# Editing an antibody against a Meloidogyne MSP domain-containing protein

The target, an MSP domain-containing protein from Meloidogyne (possibly one domain of it): MAVQVDPPSVQLPAGGGNVALKLVNAGLEQRFAYKLRSSNNEHYRVNPVFGFVEPNSSATISVDRLPGPPKTDDRLEICFTTVPPDAADARSLFPPGSSGDFKLDVPVAAT

The starting antibody Fv: VH: EVQLVESGGGLVQPGGSLRLSCAASGFTFSEYAIHWVRQAPGKGLEWVAATDSGFDATTYADSVKGRFTISADTSKNTAYLQMNSLRAEDTAVYYCARDDYPDTFAFDYWGQGTLVTVSS VL: DIQMTQSPSSLSASVGDRVTITCRASQSIGTYLAWYQQKPGKAPKLLIYSASTLQSGVPSRFSGSRSGTDFTLTISSLQPEDFATYYCQQYYSGQTFGQGTKVEIK

Folding the sequences together gives this model.
């Protein structure tokens, strides 16, 4: 994978909690932009939802769980696209209807 | 060009049923949530329901749970709101709207609305 | 249940005036707040999301700010086309709109 996610899955208490996701770009040259979607916008708050992962670097995304019923089949969907050298705004690289060049799914469970 | 077009509004008696449609174009339907928001005459906005067909996810306002069902047909790029056991307080203009921002409920595109009147 | 108390319910102002509209959340909602403009007979239009981020295509005279659970929409120099009703919306937990503020131009 051009970008890896750590941890590869998320476990949180159904009553609430927080975890950090790291997006790791081990490549030396290619910069990526990302867009994140959640299957459960009722109970998860994710920040930031757009951003960049620089070569040989990582980016951190905060995942907050709001109190709610246990659910074990949620996911975060992270779309990635390659970045022109002078791009400054990750959101602009995901126009309406764009899903990027590749995706990662991160399973999410709350018990 | 992003477009949302509502249809199916009309006059119905209390206890009756009606199905609204929201036809979408100009975007990948399964990548966004579609919401229904209603506005009673001379009143403010009230969120009703949402469907995200890419995740098979639906949510409802407490005021409509058990009476309304939101669904989607991705082959037609269309969301539906089945309204059963209609009451006078359900009288409103019903808008469909798109949630463009990941993990947000900010609505960047709206249809023009369809009027539902529940009256004897 | 998060309630949004919007004030004032209406106001009259002249072209060129600075107009301020506020919403108060009944509990902390972070920055999960949007502002909409609605003209008579039309659908609402998104102005501001994330409390202070201006939607693309919205004039720069519109701005949003936050102080705790108090949120403010400001129109720095009111124009004739700004006659409308304005709504705030929280999307932190569920979704709740404020009651609306009608802005009338003298």
């Amino acid at each position: 994978m051009a970008v890896q996610v750590d941890p590869p899955s998320v476990q949180l208490p159904a009553g609430g909690g927080n975890v950090a996701l790291k997006l790791v770009n081990a490549g030396l040259e290619q910069r990526f932009a990302y867009k994140l979607r959640s299957s459960n916008n009722e109970h998860y708050r994710v920040n930031p939802v757009f951003g960049f992962v620089e070569p040989n670097s990582s980016a951190t995304i905060s995942v907050d769980r709001l109190p709610g019923p246990p659910k074990t089949d949620d996911r975060l969907e992270i779309c990635f696209t390659t970045v022109p050298p002078d791009a400054a705004d990750a959101r602009s690289l995901f126009p309406p209807g764009s899903s990027g060049d590749f995706k990662l799914d991160v399973p999410v469970a709350a018990t | 060009e992003v477009q949302l077009v509502e249809s199916g509004g009309g006059l119905v008696q209390p206890g009756g049923s009606l199905r609204l449609s929201c036809a979408a174009s100009g975007f990948t339907f399964s990548e966004y949530a579609i919401h229904w928001v209603r506005q009673a005459p001379g009143k403010g906005l009230e969120w009703v329901a949402a469907t995200d067909s890419g995740f098979d996810a639906t949510t409802y306002a407490d005021s409509v749970k058990g009476r309304f069902t939101i669904s989607a047909d991705t082959s037609k790029n269309t969301a539906y709101l089945q309204m059963n056991s209609l009451r006078a307080e359900d009288t409103a203009v019903y808008y469909c709207a798109r949630d463009d921002y990941p993990d947000t409920f900010a609505f960047d595109y709206w249809g023009q609305g369809t009027l539902v009147t529940v009256s004897s | 249940d998060i309630q949004m108390t919007q004030s004032p319910s209406s106001l009259s102002a002249s072209v060129g005036d600075r107009v301020t509209i506020t919403c108060r959340a009944s509990q902390s909602i972070g920055t999960y707040l949007a502002w909409y403009q609605q003209k008579p007979g039309k659908a609402p239009k998104l102005l501001i999301y994330s409390a202070s981020t201006l939607q693309s295509g919205v004039p720069s005279r519109f701005s949003g700010s936050r102080s705790g659970t108090d949120f403010t929409l400001t129109i720095s120099s009111l124009q004739p086309e700004d006659f409308a009703t304005y709504y705030c919306q929280q999307y932190y937990s569920g979704q709740t709109f404020g009651q609306g503020t009608k802005v009338e131009i003298k």

The site spans target strands carrying Lys35, Arg37, Arg45 and Phe50, loops carrying Asn41, Glu42 and Leu66, and a helix carrying Arg91. Antibody residues are marked VH or VL and numbered sequentially along each chain; all others are the target's.

Every structure and change in binding here is computed, and none is measured. Each mutant is made from, and compared with, the best design so far, called the baseline.

## 1. What happens when VH Glu31 is changed to Asp?

VH Glu31, in CDR-H1, makes a backbone hydrogen bond with Arg37. Predicted binding is weaker, and the edit is dropped. The mutant has no reliable placement on the target. Asp keeps the charge but is one carbon shorter, so reach may matter here.

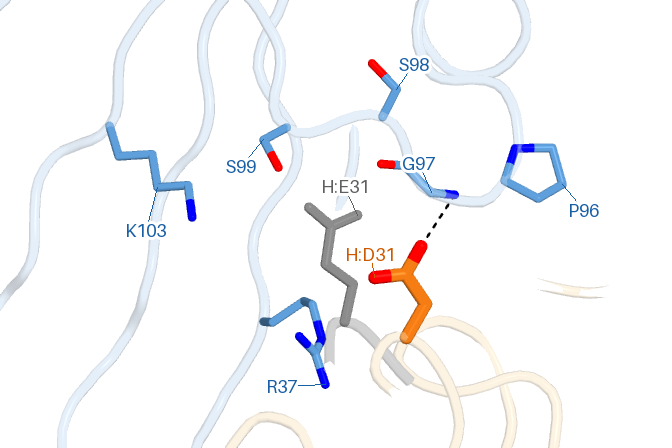
VH Glu31 to Asp near Arg37 and Gly97, with the old side chain gray, the new one orange and target residues blue. In every panel, a dashed line is a polar contact in that particular model; the discussion ignores those that don't recur across predictions.

## 2. How does VL Tyr91 to Asn fare?

VL Tyr91, in CDR-L3, forms a backbone hydrogen bond with Arg45. The modelled interface improves, making this the baseline. Asn keeps the same bond, so the contacts leave the gain unexplained. A smaller side chain may let the loop settle more easily.

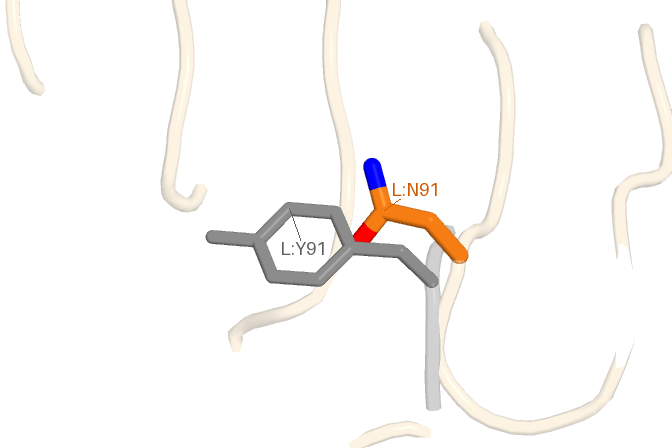
VL Tyr91 to Asn, with no target residue close enough to draw.

## 3. What follows from VH Thr59 to Ala?

VH Thr59, in CDR-H2, only grazes Glu42. With Ala, predicted binding is weaker, and the baseline stands. Ala grazes the same residue, so the contacts offer no clear cause.

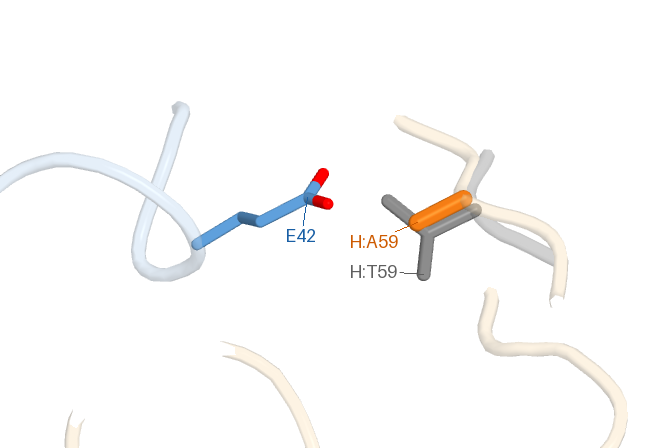
VH Thr59 to Ala beside Glu42.

## 4. What do VH Ala57 to Ser, VH Tyr101 to Glu and VL Asn91 to Tyr do together?

VH Ala57 brushes Ser39, and VL Asn91 has its backbone bond with Arg45. VH Tyr101, in CDR-H3, rests against Arg37 and Asn41 and hydrogen bonds to the Ser38 backbone.

The modelled interface deteriorates sharply, and nothing is kept. VH Glu101 gains a salt bridge to Arg37 and a hydrogen bond to Asn41 but loses the Ser38 bond, while the other positions keep their contacts. Undoing the earlier gain at VL 91 probably contributes, though no edit can be singled out.

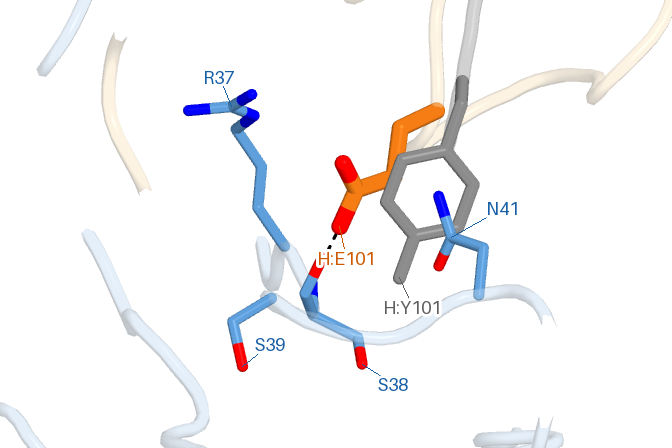
VH Tyr101 to Glu among Arg37, Ser38, Ser39 and Asn41.

## 5. What is the effect of VL Ser93 to Phe?

VL Ser93, in CDR-L3, lightly touches Arg45. Predicted binding is essentially unchanged, so the baseline stays. Phe lies against Leu66, a natural hydrophobic pairing that apparently adds little by itself.

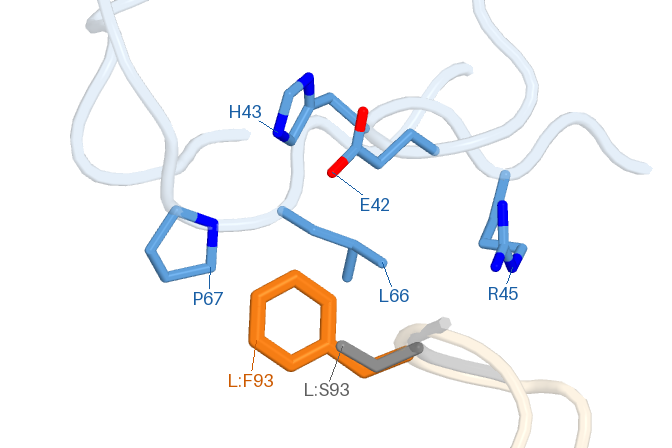
VL Ser93 to Phe near Arg45, Leu66 and Pro67.

## 6. How do VH Ser30 to Thr, VH Gly54 to Asp and VL Tyr32 to Thr combine?

VH Ser30 skims Arg37, VH Gly54 makes a backbone hydrogen bond with Arg75, and VL Tyr32 lies against Arg45. Predicted binding is much weaker, and all three edits are discarded. No dependable pose emerges. Glycine allows backbone shapes that other residues resist, and Thr lacks tyrosine's broad ring, so either loss could matter.

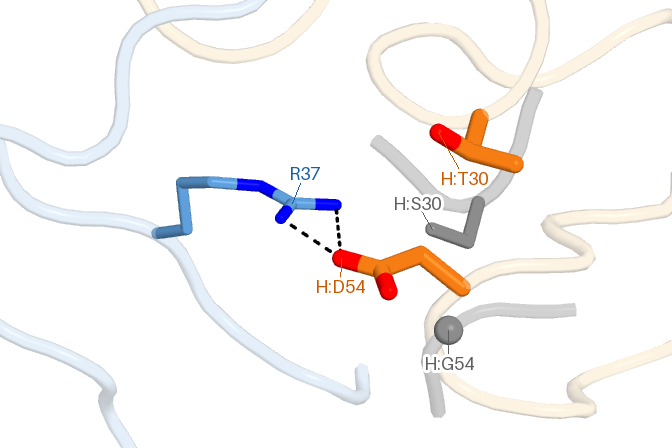
VH Gly54 to Asp and VH Ser30 to Thr, shown with Arg37.

## 7. What comes of VH Gly54 to Glu, VH Thr59 to His and VL Tyr32 to Arg?

These residues meet Arg75, Glu42 and Arg45 respectively, VH Thr59 only faintly. The baseline holds, as the modelled interface deteriorates badly. The mutant's position is uncertain. It shares the loss of VH Gly54 and VL Tyr32 with the previous mutant, which casts suspicion on both without separating them.

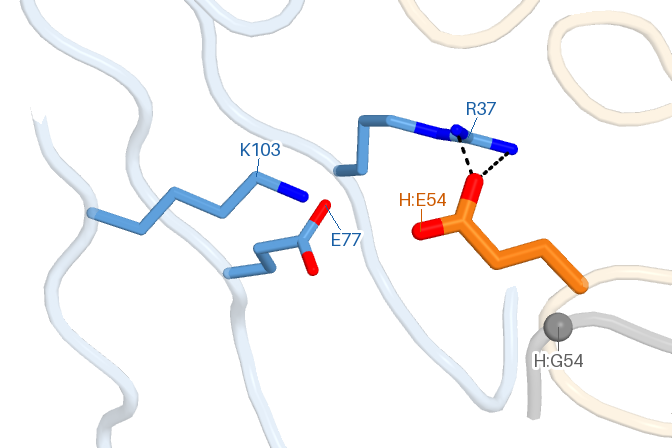
VH Gly54 to Glu near Arg37, Glu77 and Lys103.

## 8. Where do VH Ala57 to Ser, VL Thr53 to Ser and VL Asn91 to Tyr lead?

VH Ala57 is in slight contact with Ser39, VL Thr53 has no lasting target contact, and VL Asn91 bonds with Arg45. Predicted binding is far weaker, and the set is rejected. There is no trustworthy pose to inspect. The edits at VH 57 and VL 91 also appear in mutant 4, but only the preference for Asn over Tyr has been tested alone.

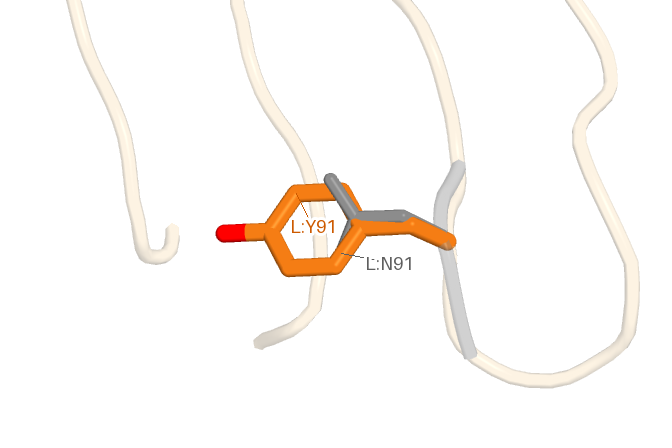
VL Asn91 to Tyr, laid onto the earlier design's pose, with no target residue near enough to draw.

## 9. What about VH Asp52 to Tyr, VH Asp103 to Asn and VL Asn91 to Tyr?

VH Asp52 forms a salt bridge with Arg37. VH Asp103 forms another with Arg91 and sits against Phe50, while VL Asn91 bonds with Arg45.

The modelled interface deteriorates greatly, leaving the baseline in place. The mutant cannot be placed with confidence. Removing acids that face arginines is a plausible cause, though the return of VL Tyr91 clouds that reading.

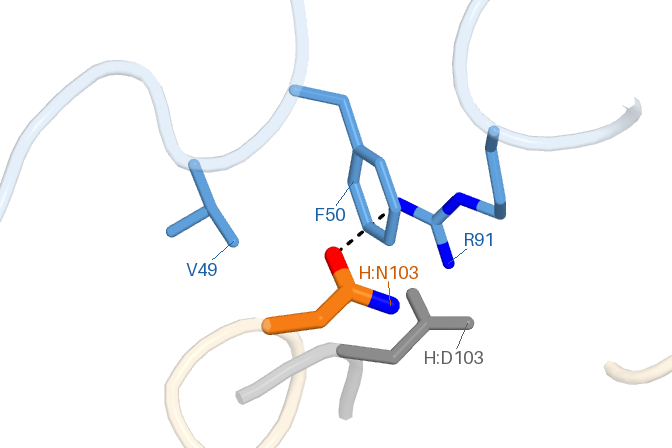
VH Asp103 to Asn near Val49, Phe50 and Arg91.

## 10. What results from VH Asp103 to Gln, VL Tyr32 to His and VL Asn91 to Val?

VH Asp103 meets Phe50 and Arg91, and both VL residues meet Arg45. Much weaker predicted binding rules this mutant out. Its pose is unresolved. Gln cannot form a salt bridge and His offers a smaller ring than Tyr, but the share of each edit is unknown.

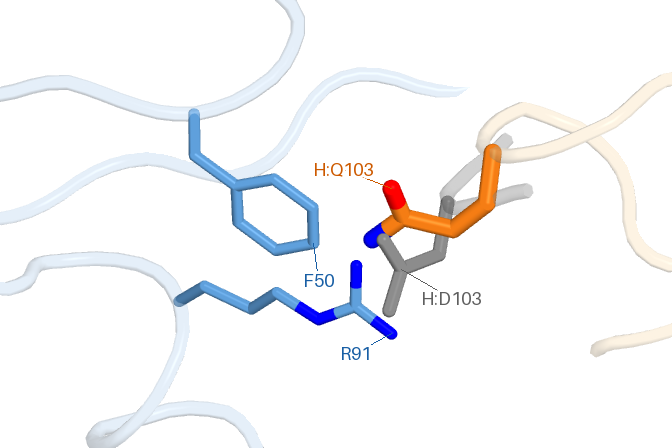
VH Asp103 to Gln beside Phe50 and Arg91.

## 11. What does VL Tyr92 to Pro do?

VL Tyr92 makes a backbone hydrogen bond with Arg45 and leans on Leu66. The modelled interface deteriorates severely, so Tyr stays. No convincing pose is found. Proline removes the aromatic ring, lacks a backbone NH and restricts the loop's shape, any of which could disrupt these contacts.

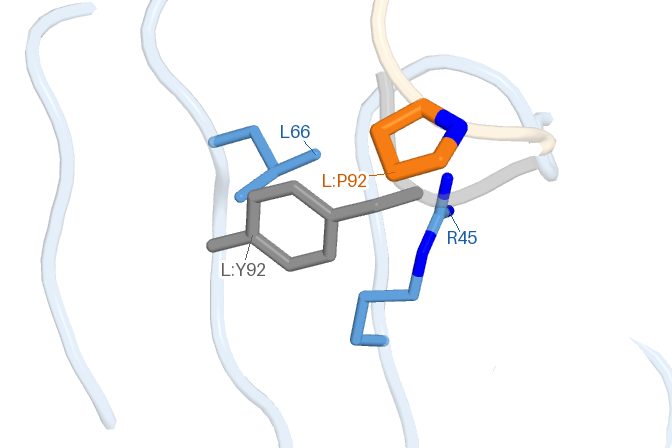
VL Tyr92 to Pro, laid onto the earlier design's pose, with Arg45 and Leu66.

## 12. How does VL Tyr32 to Lys turn out?

VL Tyr32, in CDR-L1, presses against Arg45. Predicted binding is far weaker with Lys, which is not kept. Again the pose is uncertain, but here the edit stands alone. Losing tyrosine's packing against the arginine is a likely cause, consistent with the mutants carrying Thr, Arg or His there. Lys may add charge repulsion.

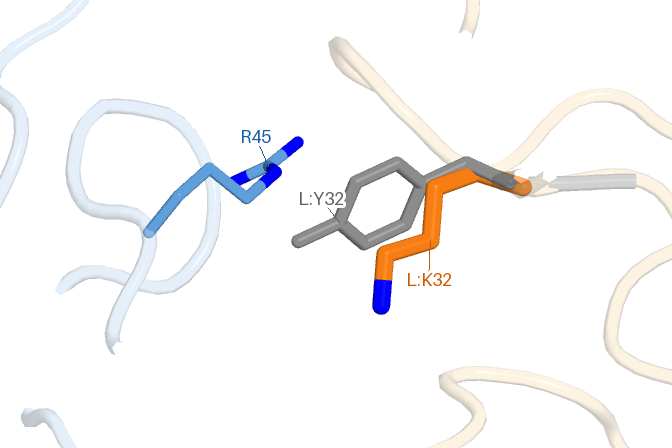
VL Tyr32 to Lys beside Arg45.

## 13. What is the joint effect of VH Thr59 to Ala, VH Asp100 to Leu and VL Ser93 to Phe?

VH Thr59 grazes Glu42, VH Asp100 has no persistent target contact, and VL Ser93 brushes Arg45. Predicted binding is stronger, and all three edits enter the baseline.

VH Ala59 now nestles against Glu42 and VL Phe93 against Leu66, while VH Leu100 makes no steady contact. VH Tyr101 trades Ser38 and Asn41 for packing and a hydrogen bond with Lys35, plus a backbone bond with Arg91. VH Asp103 loses its salt bridge to Arg91.

Neither VH Ala59 nor VL Phe93 helps alone. VH Leu100 may reshape CDR-H3, but it is never tested separately, so the credit belongs to the combination.

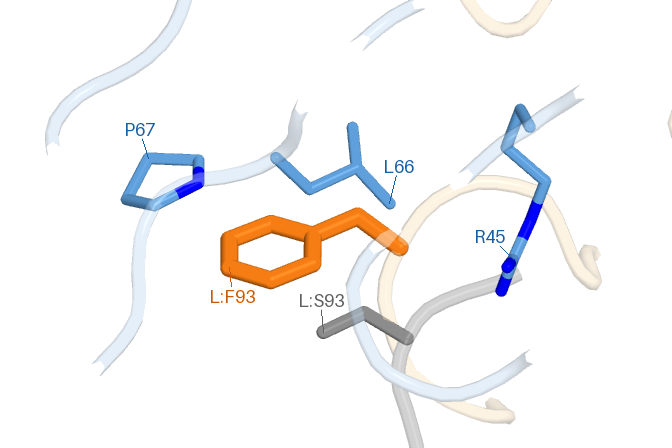
VL Ser93 to Phe with Arg45, Leu66 and Pro67.

## 14. How do VH Tyr101 to Glu, VH Thr104 to Pro and VL Gln95 to Ala play out?

VH Tyr101 engages Lys35, Arg91 and Pro96, VH Thr104 just reaches Arg91, and VL Gln95 has no regular target contact. The modelled interface improves, and this mutant becomes the baseline.

VH Pro104 fits against Asn41 and Arg45, while VH Asp103 and VH Phe105 lose their contacts with Asn41. VH Glu101 only skims Arg37, Asn41 and Arg91, and VL Ala95 makes no steady contact. Proline may brace the loop and Glu may suit the positive surroundings, but neither is isolated. VH Glu101 also appears in mutant 4, so its value may depend on context.

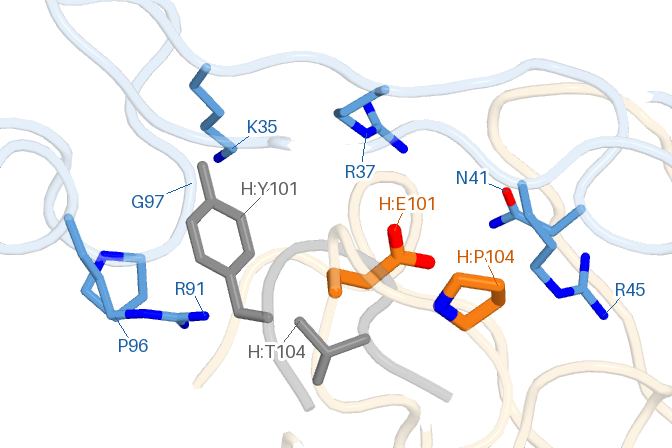
VH Tyr101 to Glu and VH Thr104 to Pro near Lys35, Arg37, Asn41, Arg45 and Arg91.

## 15. What changes with VH Ala33 to Ile?

VH Ala33, in CDR-H1, has no stable contact with the target. Predicted binding is much weaker, and Ala is retained. Ile just touches Asn41, VH Glu101 gains salt bridges to Lys35 and Arg37, and VH Phe105 regains Asn41. However, VH Glu31 loses its backbone bond with Arg37. The extra bulk may displace the loops, at a cost the new salt bridges do not repay.

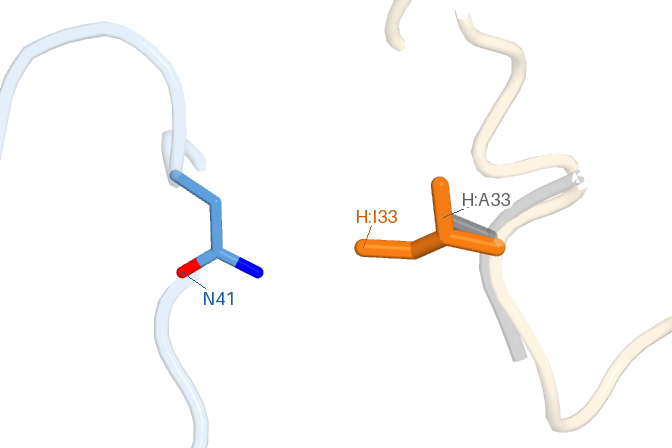
VH Ala33 to Ile beside Asn41.

## Which design comes out best?

Mutant 14 does, with far stronger predicted binding than the start and a confidently modelled interface. It carries VH Ala59, Leu100, Glu101 and Pro104, and VL Asn91, Phe93 and Ala95.

Its sequence: VH: EVQLVESGGGLVQPGGSLRLSCAASGFTFSEYAIHWVRQAPGKGLEWVAATDSGFDATAYADSVKGRFTISADTSKNTAYLQMNSLRAEDTAVYYCARDLEPDPFAFDYWGQGTLVTVSS VL: DIQMTQSPSSLSASVGDRVTITCRASQSIGTYLAWYQQKPGKAPKLLIYSASTLQSGVPSRFSGSRSGTDFTLTISSLQPEDFATYYCQQNYFGATFGQGTKVEIK

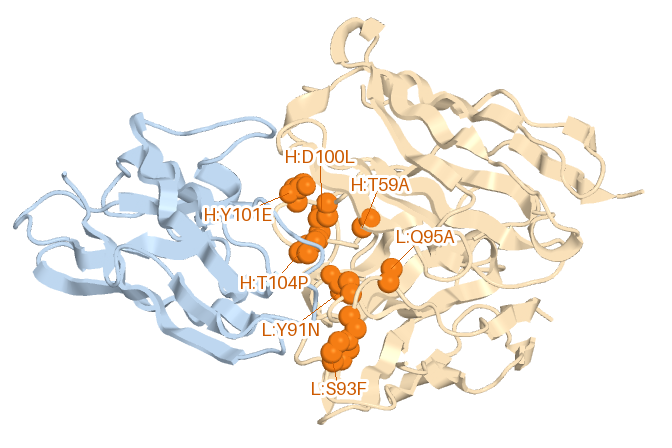
The final complex, with the target pale blue, the binder pale orange and side chains that differ from the start as orange spheres.

## What does this target want from a binder?

The predictions favor surrounding Arg45 with rings: VL Tyr32, VL Tyr92, VH Pro104 and VH Phe105. VL Asn91 and VL Tyr92 add backbone bonds to it, with Asn preferred over Tyr at VL 91. VL Tyr92 also hydrogen bonds to Asp64 and joins VL Phe93 on Leu66.

Around Arg37, they favor the longer acid at VH 31 and a small residue at VH 33. VH Phe55 covers Arg37 through Ser39, Arg75 and Glu77, while VH Pro102 covers Lys35, Leu36, Val49 and Phe50, though neither is varied.

They argue against Lys at VL 32, Pro at VL 92 and Ile at VH 33. Replacing VH Asp52, Gly54 or Asp103 also looks risky, on evidence from combined edits only. Extra salt bridges do not guarantee stronger predicted binding here, and edits that disappoint alone can belong to a favored combination.